# Binder mutations against a bacterial DUF3830 protein

The target is a DUF3830 domain-containing protein from bacteria.

Target sequence: MAKYLEIRFIEQNIAVKARLLEKQMPRTCAGLLRHLPLEGTATHARYSGSEVAVLISNKIHIGRERATCAVLPGDVAYMWLNRDDHYGLEEDVAEIAWFYDRDSQPRMWEGPVRANIFARIEGDTAEFYKASADTRISGVKKVSFKLLQD

Starting minibinder: GIRIAGVPIDEKLMRDFVELLKDLGISQETIDKIVADGRKNPNITFKQLMEVVKKYVEKDVARWVMIDFQPIVAIDVVQKMLQ

Computed backbone of the complex, before any changes:
């Protein structure tokens, strides 16, 4: 039976569910699920096109798993940014991100970043993608990640 | 990696910083307070400016300011070294 990740813009009360890709991404899914629920502050990416990203604790360190720079709208990713690979990064960074339109590639200023695609957004996305795009206009939004079980 | 904590924030970097704060949705009132507080130290460094930010915004927002401003400052350092 499939497990789902709820992603919610808390103040706007706009949510979507994403199907966890447990068969393809067992390490990433297991590594994240033990830490749910999570809350954070979502910001729009500056280099990656239609991407929204949320910082999570860098104690949540998962190695590369089928890591790719090639993403599709609806992909939900875990990313690890090694301090030594990026100019001026004072600490290693872990993040959850999602991509909401066709112009996306995970990137930092130095170039493409590989991402562990661990979930797929499903269902009615119109309000969620509109809120995602709005983070570029209105600024940061509070978000939560929760495991949904059916 | 590149050591930016002690890099002084000149007027060009301060303008880039203000634009970043606007992009993150920080109100003009809060931006004005941050800038005014930062300018009390005319030789303010990257690290010192990030400590100023922490006084006026919540923790996660301050982290995003730091993450997004780091490459701007680092690029400026590299470009000046190449001159």
């Amino acid at each position: 039976m499939a497990k789902y990740l709820e992603i919610r813009f808390i103040e706007q009360n706009i949510a979507v569910k994403a199907r966890l890709l447990e068969k393809q991404m067992p390490r990433t899914c297991a590594g994240l699920l033990r830490h749910l629920p999570l809350e954070g502050t979502a910001t729009h990416a500056r280099y990656s096109g239609s991407e929204v990203a949320v910082l999570i604790s860098n104690k949540i360190h998962i190695g590369r798993e089928r890591a790719t720079c090639a993403v599709l709208p609806g992909d939900v990713a875990y990313m690890w940014l090694n301090r030594d690979d990026h100019y001026g990064l004072e600490e290693d960074v872990a993040e959850i991100a999602w991509f909401y339109d066709r112009d996306s590639q995970p990137r930092m200023w130095e170039g493409p970043v590989r991402a562990n695609i661990f979930a797929r957004i499903e269902g009615d996305t119109a309000e969620f993608y509109k809120a995602s795009a709005d983070t570029r206009i209105s600024g940061v939004k509070k978000v939560s990640f929760k495991l949904l079980q059916d | 990696g590149i050591r930016i904590a002690g890099v002084p924030i000149d007027e060009k970097l301060m303008r880039d910083f203000v634009e970043l704060l606007k992009d993150l949705g920080i109100s003009q009132e809060t931006i004005d307070k941050i800038v005014a507080d930062g300018r009390k130290n005319p030789n303010i460094t990257f690290k010192q400016l990030m400590e100023v930010v922490k006084k006026y915004v919540e923790k996660d927002v301050a982290r995003w300011v730091m993450i997004d401003f780091q490459p701007i400052v680092a690029i400026d350092v590299v470009q000046k070294m190449l001159q």

All structures and outcomes here are computed predictions; nothing was measured.

## 1. I67→F

With I67→F, the binder is predicted to bind far more tightly than the starting design. In the binder's fourth helix, isoleucine 67 reaches only target L55. Phenylalanine keeps that contact and extends to target L81, L89, V93 and M108, so the ring probably fills a hydrophobic pocket too deep for isoleucine. Binder R63 also gains a hydrogen bond to the backbone of target I56. This candidate becomes the reference, the best design so far, on which further mutations are made.

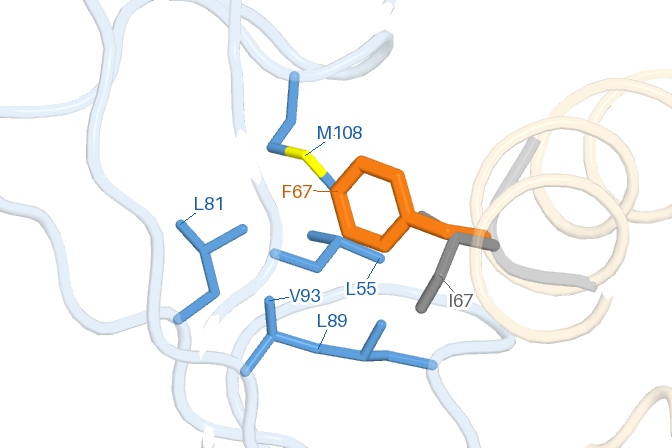
I67→F among target L55, L81, L89, V93 and M108, with the old side chain gray, the new one orange and target residues blue. Dashes in these pictures mark polar contacts in a single prediction; only those that persist from model to model count as bonds in the text.

## 2. W64→V

W64→V leaves the binder about as likely to bind, by the model. The tryptophan, also in helix 4, hydrogen-bonds to the backbone of target T41 and lies against T41, T43, A53, V54 and L55. Valine reaches only the threonines, while binder I4 picks up target E90. The contacts do not explain why so much lost surface costs so little. The reference keeps W64.

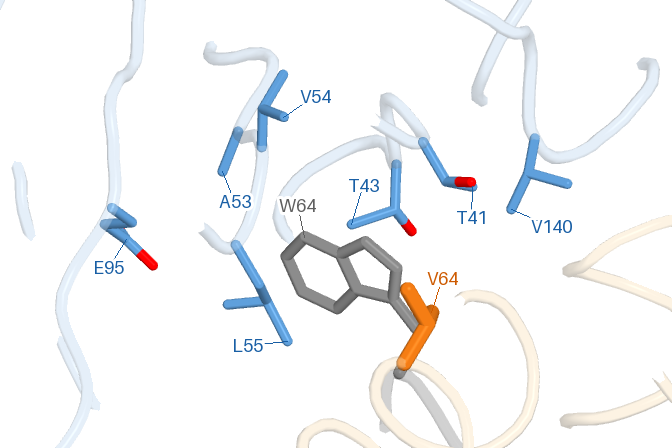
W64→V beside target T41, T43, A53, V54 and L55.

## 3. G25→D

The G25→D candidate is predicted to bind more weakly. This binder loop glycine only grazes target S138 and G139. Aspartate rests against S138, but neighbouring binder L24 loses both its packing and its backbone hydrogen bond with target V140, and binder L20 leaves target R46. Glycine may allow a turn that holds the end of helix 1 in place, and it is retained.

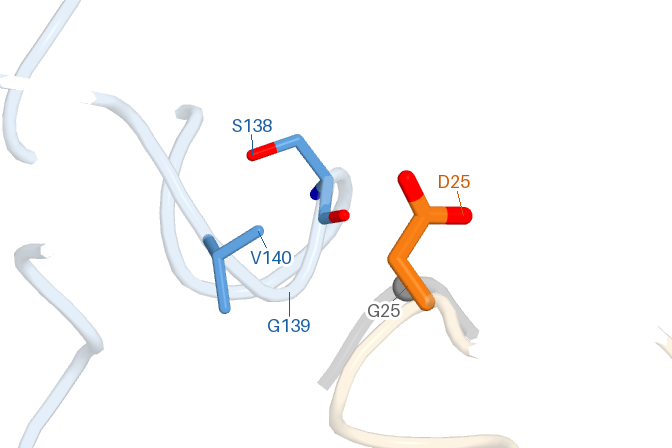
G25→D near target S138, G139 and V140.

## 4. R63→E

Reversing a charge in helix 4 with R63→E makes little difference to predicted binding. Arginine lies along target L55 and hydrogen-bonds to the backbone of target I56. Glutamate loses the bond and hardly reaches L55, while binder I4 gains contact with target E90. The arginine's contacts therefore seem dispensable here. The reference is unchanged.

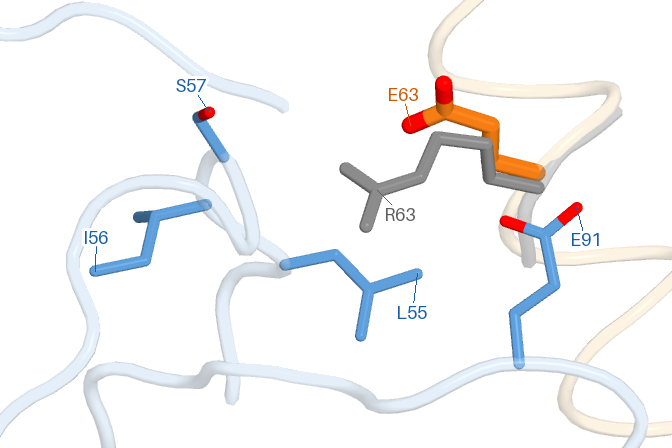
R63→E with target L55, I56, S57 and E91.

## 5. I4→V and D68→E

Together, I4→V and D68→E make the binder more likely to bind, by the model. In the binder's opening loop, I4 touches target G88, whereas V4 hydrogen-bonds through its backbone to target E90. In helix 4, E68 meets target R46 as aspartate does, with a longer acidic side chain that may suit the arginine better. Binder P71 loses contact with target Y47 and W109. Neither mutation can be credited alone, and both enter the reference.

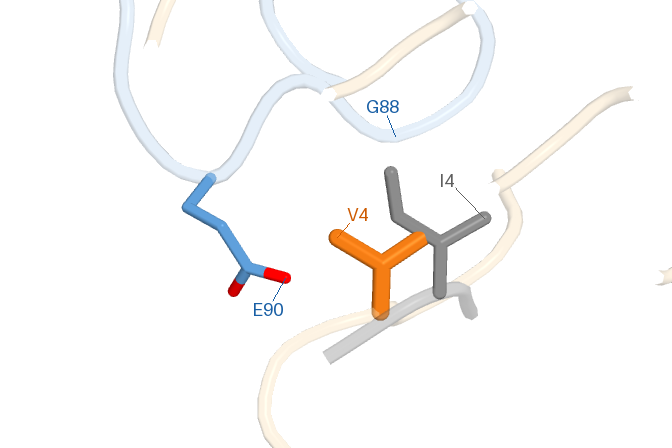
I4→V next to target G88 and E90.

## 6. I2→T and D60→P

Much weaker binding is predicted for I2→T with D60→P. Binder T2 preserves the loop's backbone hydrogen bond to target G88 and adds contact with target Y87. In helix 4, D60 touches and hydrogen-bonds to target T41, which proline scarcely reaches. That loss is a plausible cause, though T2 may contribute. New salt bridges, from binder R63 to target E91 and binder E68 to target R46, do not compensate, and both mutations are dropped.

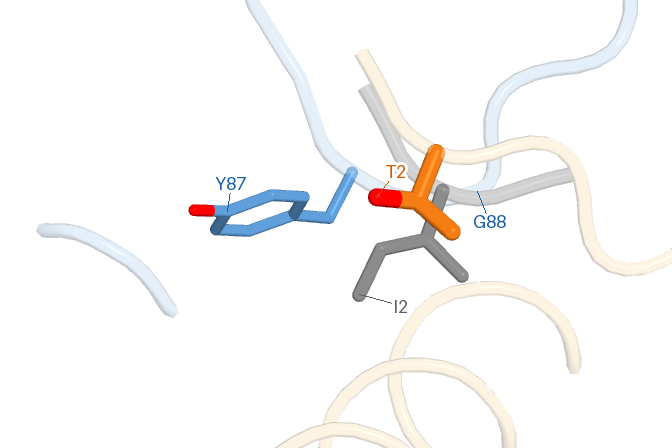
I2→T beside target Y87 and G88.

## 7. Q70→H

Q70→H is predicted to bind about as tightly as the reference. From helix 4, glutamine lies across the target loop at G88, L89 and E90. Histidine gives up E90 but hydrogen-bonds to the backbone of target Y87. Binder V4 also settles against target G88 and E90, and binder E68 forms a salt bridge with target R46. The exchange appears even, and Q70 stays.

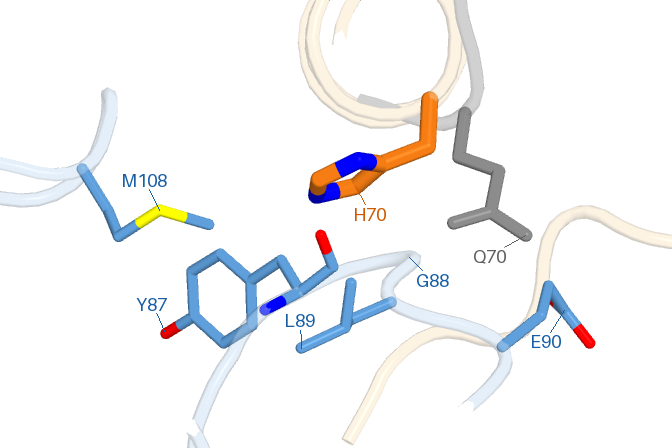
Q70→H with target Y87, G88, L89, E90 and M108.

## 8. R63→W and E68→Y

The candidate carrying R63→W and E68→Y is less likely to bind, by the model. Binder W63 contacts target L55 and I56 without arginine's hydrogen bond to the I56 backbone. Binder Y68 reaches target Y47 as well as R46, but removes a negative charge beside that arginine. Elsewhere, binder W64 loses its packing against target T41, and binder Q70 bonds to the backbone of target E90. Either bulky ring could be responsible, and neither is kept.

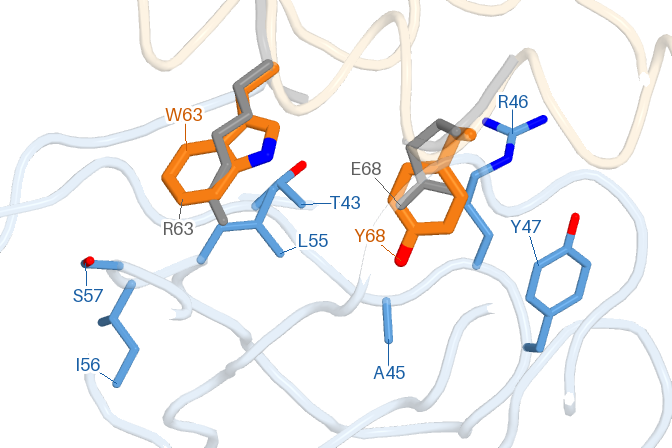
R63→W and E68→Y with target R46, Y47, L55 and I56.

## 9. R63→W

On its own, R63→W is predicted to bind far more weakly. Tryptophan again touches target L55 and I56 and loses the hydrogen bond, while binder R3 gains one to the backbone of target L89. Since glutamate loses the same I56 bond harmlessly, the likelier problem is a rigid, bulky ring where a flexible polar chain fits. The milder result in candidate 8 suggests that Y68 partly offsets the damage. R63 remains.

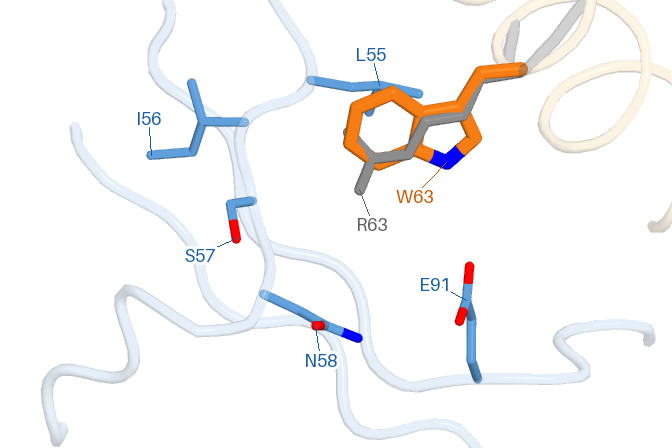
R63→W near target L55, I56, S57, N58 and E91.

## 10. A5→G and D60→T

By the model, A5→G with D60→T makes binding far less likely. Binder A5 only brushes target E90, while G5 hydrogen-bonds to it through the backbone, and binder Q70 gains a bond to the E90 backbone. Binder T60 retains a hydrogen bond to target T41 but no longer packs there. These modest changes do not readily explain so large a drop; a floppier loop or the missing aspartate could be involved. The reference stands.

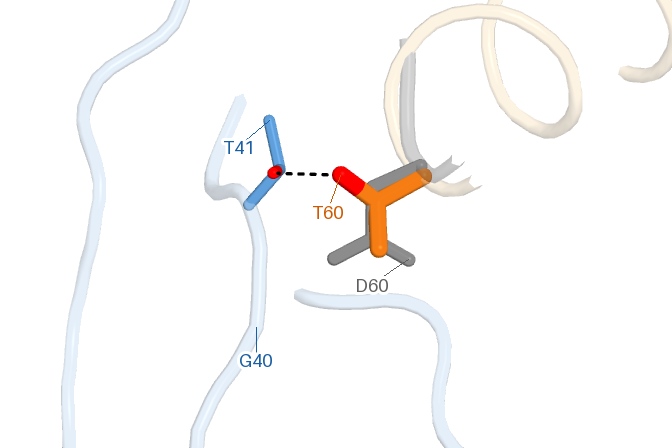
D60→T beside target G40 and T41.

## 11. A5→V and P71→Y

Predicted binding holds about level with A5→V and P71→Y. Binder V5 makes fuller contact with target E90. In helix 4, P71 merely skims target Y87, whereas tyrosine spreads over target H86, Y87, M108, W109 and E110 and hydrogen-bonds to E110. Binder V78 also reaches Y87. A larger contact surface need not help, perhaps because burying polar groups has its own cost. Neither mutation is carried forward.

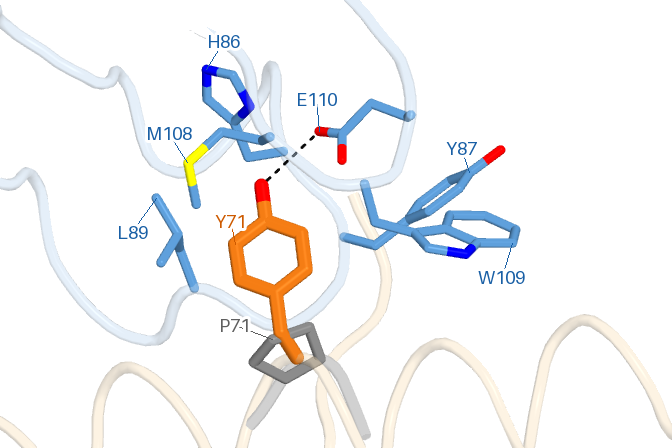
P71→Y among target H86, Y87, M108, W109 and E110.

## 12. D60→N and R63→I

Combining D60→N and R63→I leaves the binder far less likely to bind, by the model. In the reference, these helix 4 residues hydrogen-bond to target T41 and the backbone of target I56, respectively. The candidate cannot be placed reliably on the target, so its contacts are unknown. Each mutation removes a charge, but their effects cannot be separated, and both are discarded.

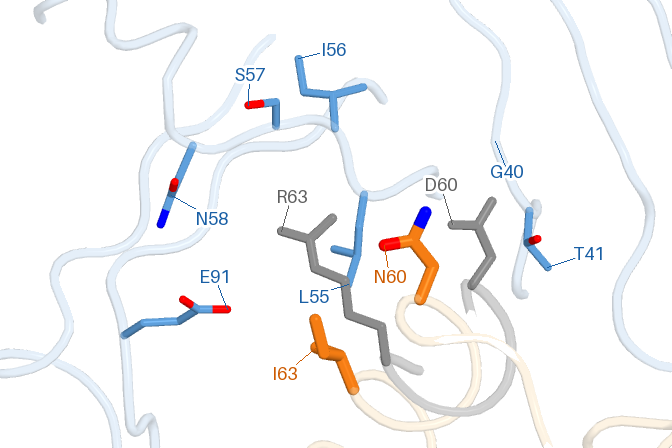
R63→I and D60→N with target T41, L55, I56 and E91.

## 13. Q70→R

With Q70→R, predicted binding is essentially unchanged. Like histidine, arginine keeps target G88 and L89, leaves E90 and hydrogen-bonds to the backbone of Y87. Binder V4 trades its backbone bond to target E90 for contact with G88. This target loop seems to accept various polar side chains, perhaps because it offers backbone partners at several points. The reference retains glutamine.

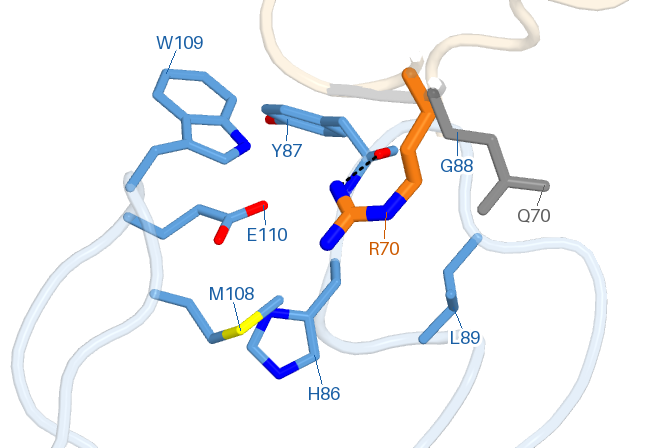
Q70→R alongside target Y87, G88, L89 and W109.

## 14. W64→V

W64→V, now on the reference containing V4 and E68, is again about as likely to bind, by the model. Valine keeps target T41 and T43 but loses A53, V54, L55 and the bond to the T41 backbone. Binder D60 gains a bond to that backbone while losing its packing there, and binder E68 shifts from target R46 to T43. Such adjustments may compensate for the smaller side chain. W64 stays.

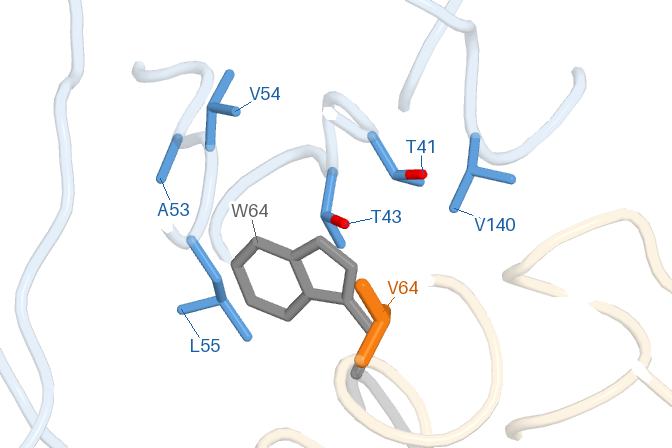
W64→V facing target T41, T43, A53, V54, L55 and V140.

## 15. W64→V and Q70→R

Pairing W64→V with Q70→R gives no clear change in predicted binding. Each behaves as it does alone: binder V64 touches only target T41 and T43, and binder R70 lies against target G88 and L89 while bonding to the Y87 backbone. Binder V4 loses its bond to target E90, and binder E68 leaves target R46. The two neutral mutations remain neutral together, and neither is adopted.

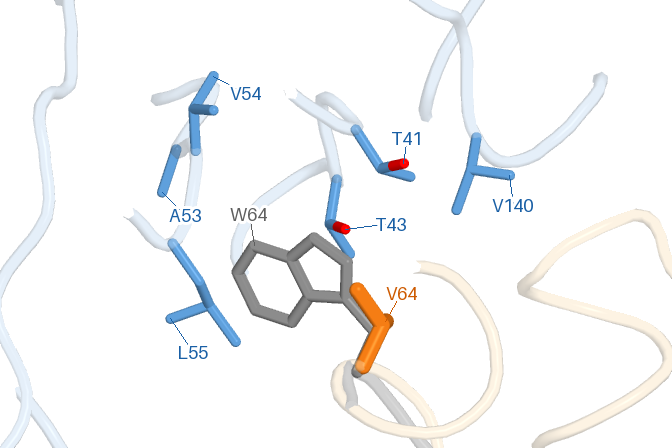
W64→V with target T41, T43, A53, V54 and L55.

## 16. V61→L

V61→L is predicted to bind more weakly. This helix 4 valine sits at the fringe of target T41 and V140. Leucine makes firmer contact with V140, but adjacent binder D60 loses its hydrogen bond and packing with T41. The longer side chain may displace the aspartate, which would fit the poor showing of the candidates that replace D60. V61 is retained.

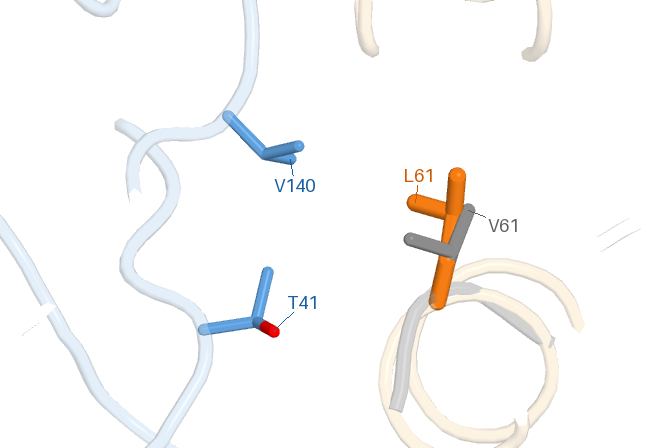
V61→L near target T41 and V140.

## 17. P71→G

With P71→G, the binder is more likely to bind, by the model. Neither residue contributes much directly: proline grazes target Y87, and glycine grazes target W109. Around it, however, binder F67 and Q70 now reach W109 and binder V78 reaches Y87, while F67 leaves target L55 and binder V4 loses its bond to target E90. Removing proline without adding bulk may let helix 4 settle against W109, whereas the tyrosine in candidate 11 occupies that space itself. This becomes the reference.

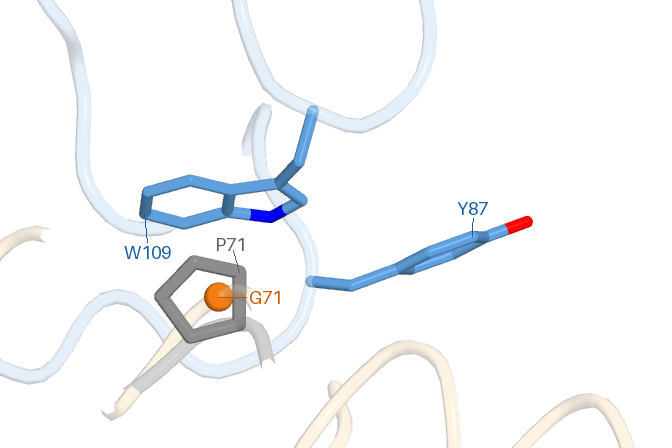
P71→G beside target Y87 and W109.

## 18. W64→F

The W64→F candidate is predicted to bind far more weakly. Phenylalanine keeps target T43, V54 and L55 but loses A53 and all contact with T41. Binder L24 also leaves target T43, and new polar contacts from the binder's opening loop to target D84 and E90 do not make up for it. Valine also lacks tryptophan's hydrogen bond, so the lost packing against T41 may matter more, although valine is tested only on references with P71. W64 is kept.

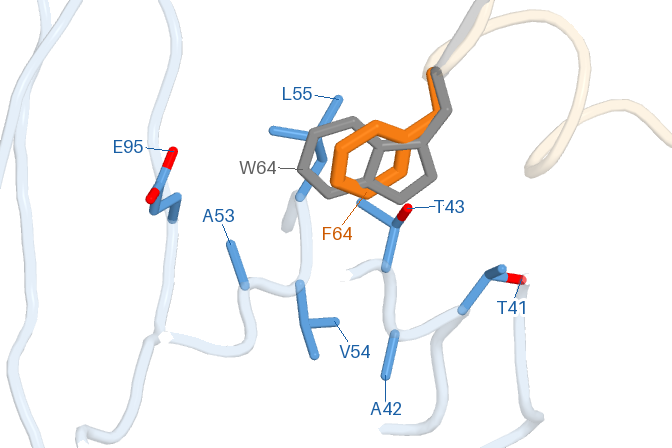
W64→F among target T41, T43, A53, V54 and L55.

## 19. L20→Y and W64→I

L20→Y together with W64→I makes binding less likely, by the model. In helix 1, tyrosine contacts target R46 as leucine does. Binder I64, like valine, reaches only target T41 and T43. Binder L24 loses T43, while binder F67 regains target L55 and binder I72 meets R46. The tyrosine may fit poorly, or this reference may depend more on tryptophan; the contacts do not decide. Neither mutation is kept.

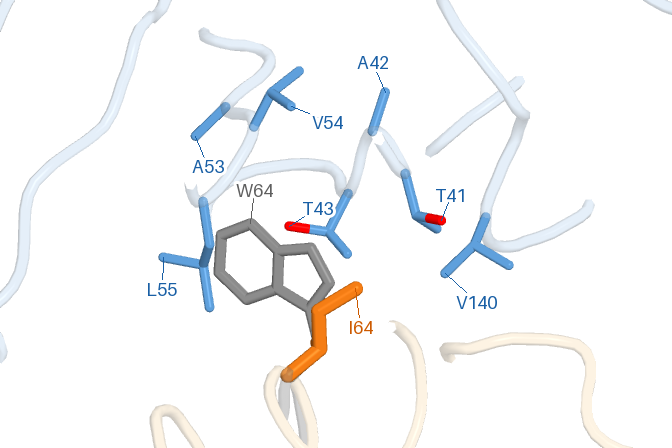
W64→I with target T41, T43, A53, V54 and L55.

## What this target wants from a binder

The best design overall is candidate 17, which carries I4→V, I67→F, D68→E and P71→G and is predicted to bind far more tightly than the start.

Final sequence: GIRVAGVPIDEKLMRDFVELLKDLGISQETIDKIVADGRKNPNITFKQLMEVVKKYVEKDVARWVMFEFQGIVAIDVVQKMLQ

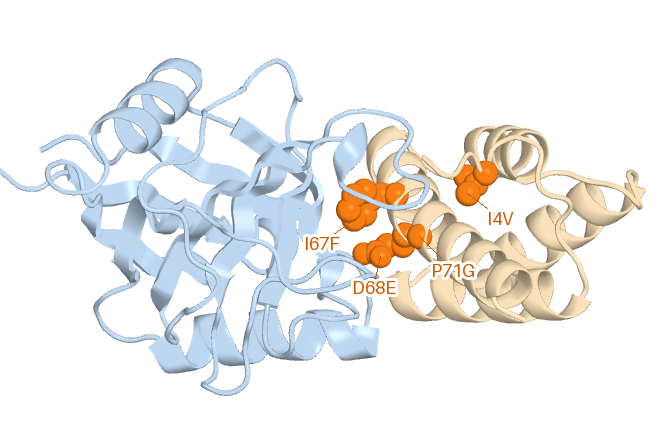
The final complex, with the target pale blue, the binder pale orange and side chains that differ from the start as orange spheres.

The predictions favor an interface carried by binder helix 4, with phenylalanine at 67 in the hydrophobic pocket of target L81, L89, V93, M108 and W109. Glycine is preferred to proline at 71. Position 70 accepts glutamine, histidine or arginine, and position 63 accepts a flexible side chain of either charge. At 64, tryptophan is the safest choice, with valine tolerated in the earlier references. Aspartate at 60 appears important beside target T41, although it is never mutated alone.

Around this core, binder L20, D23 and E68 surround target R46 with hydrophobic and acidic side chains; E68 is favored jointly with V4. Backbone hydrogen bonds join binder I2 to target G88 and binder L24 to target V140.

The predictions argue against tryptophan at 63, phenylalanine at 64, leucine at 61 and aspartate at 25. The last two each gain a contact while a neighbour loses a hydrogen bond, so the favored side chain is one that fits without disturbing the anchors around it.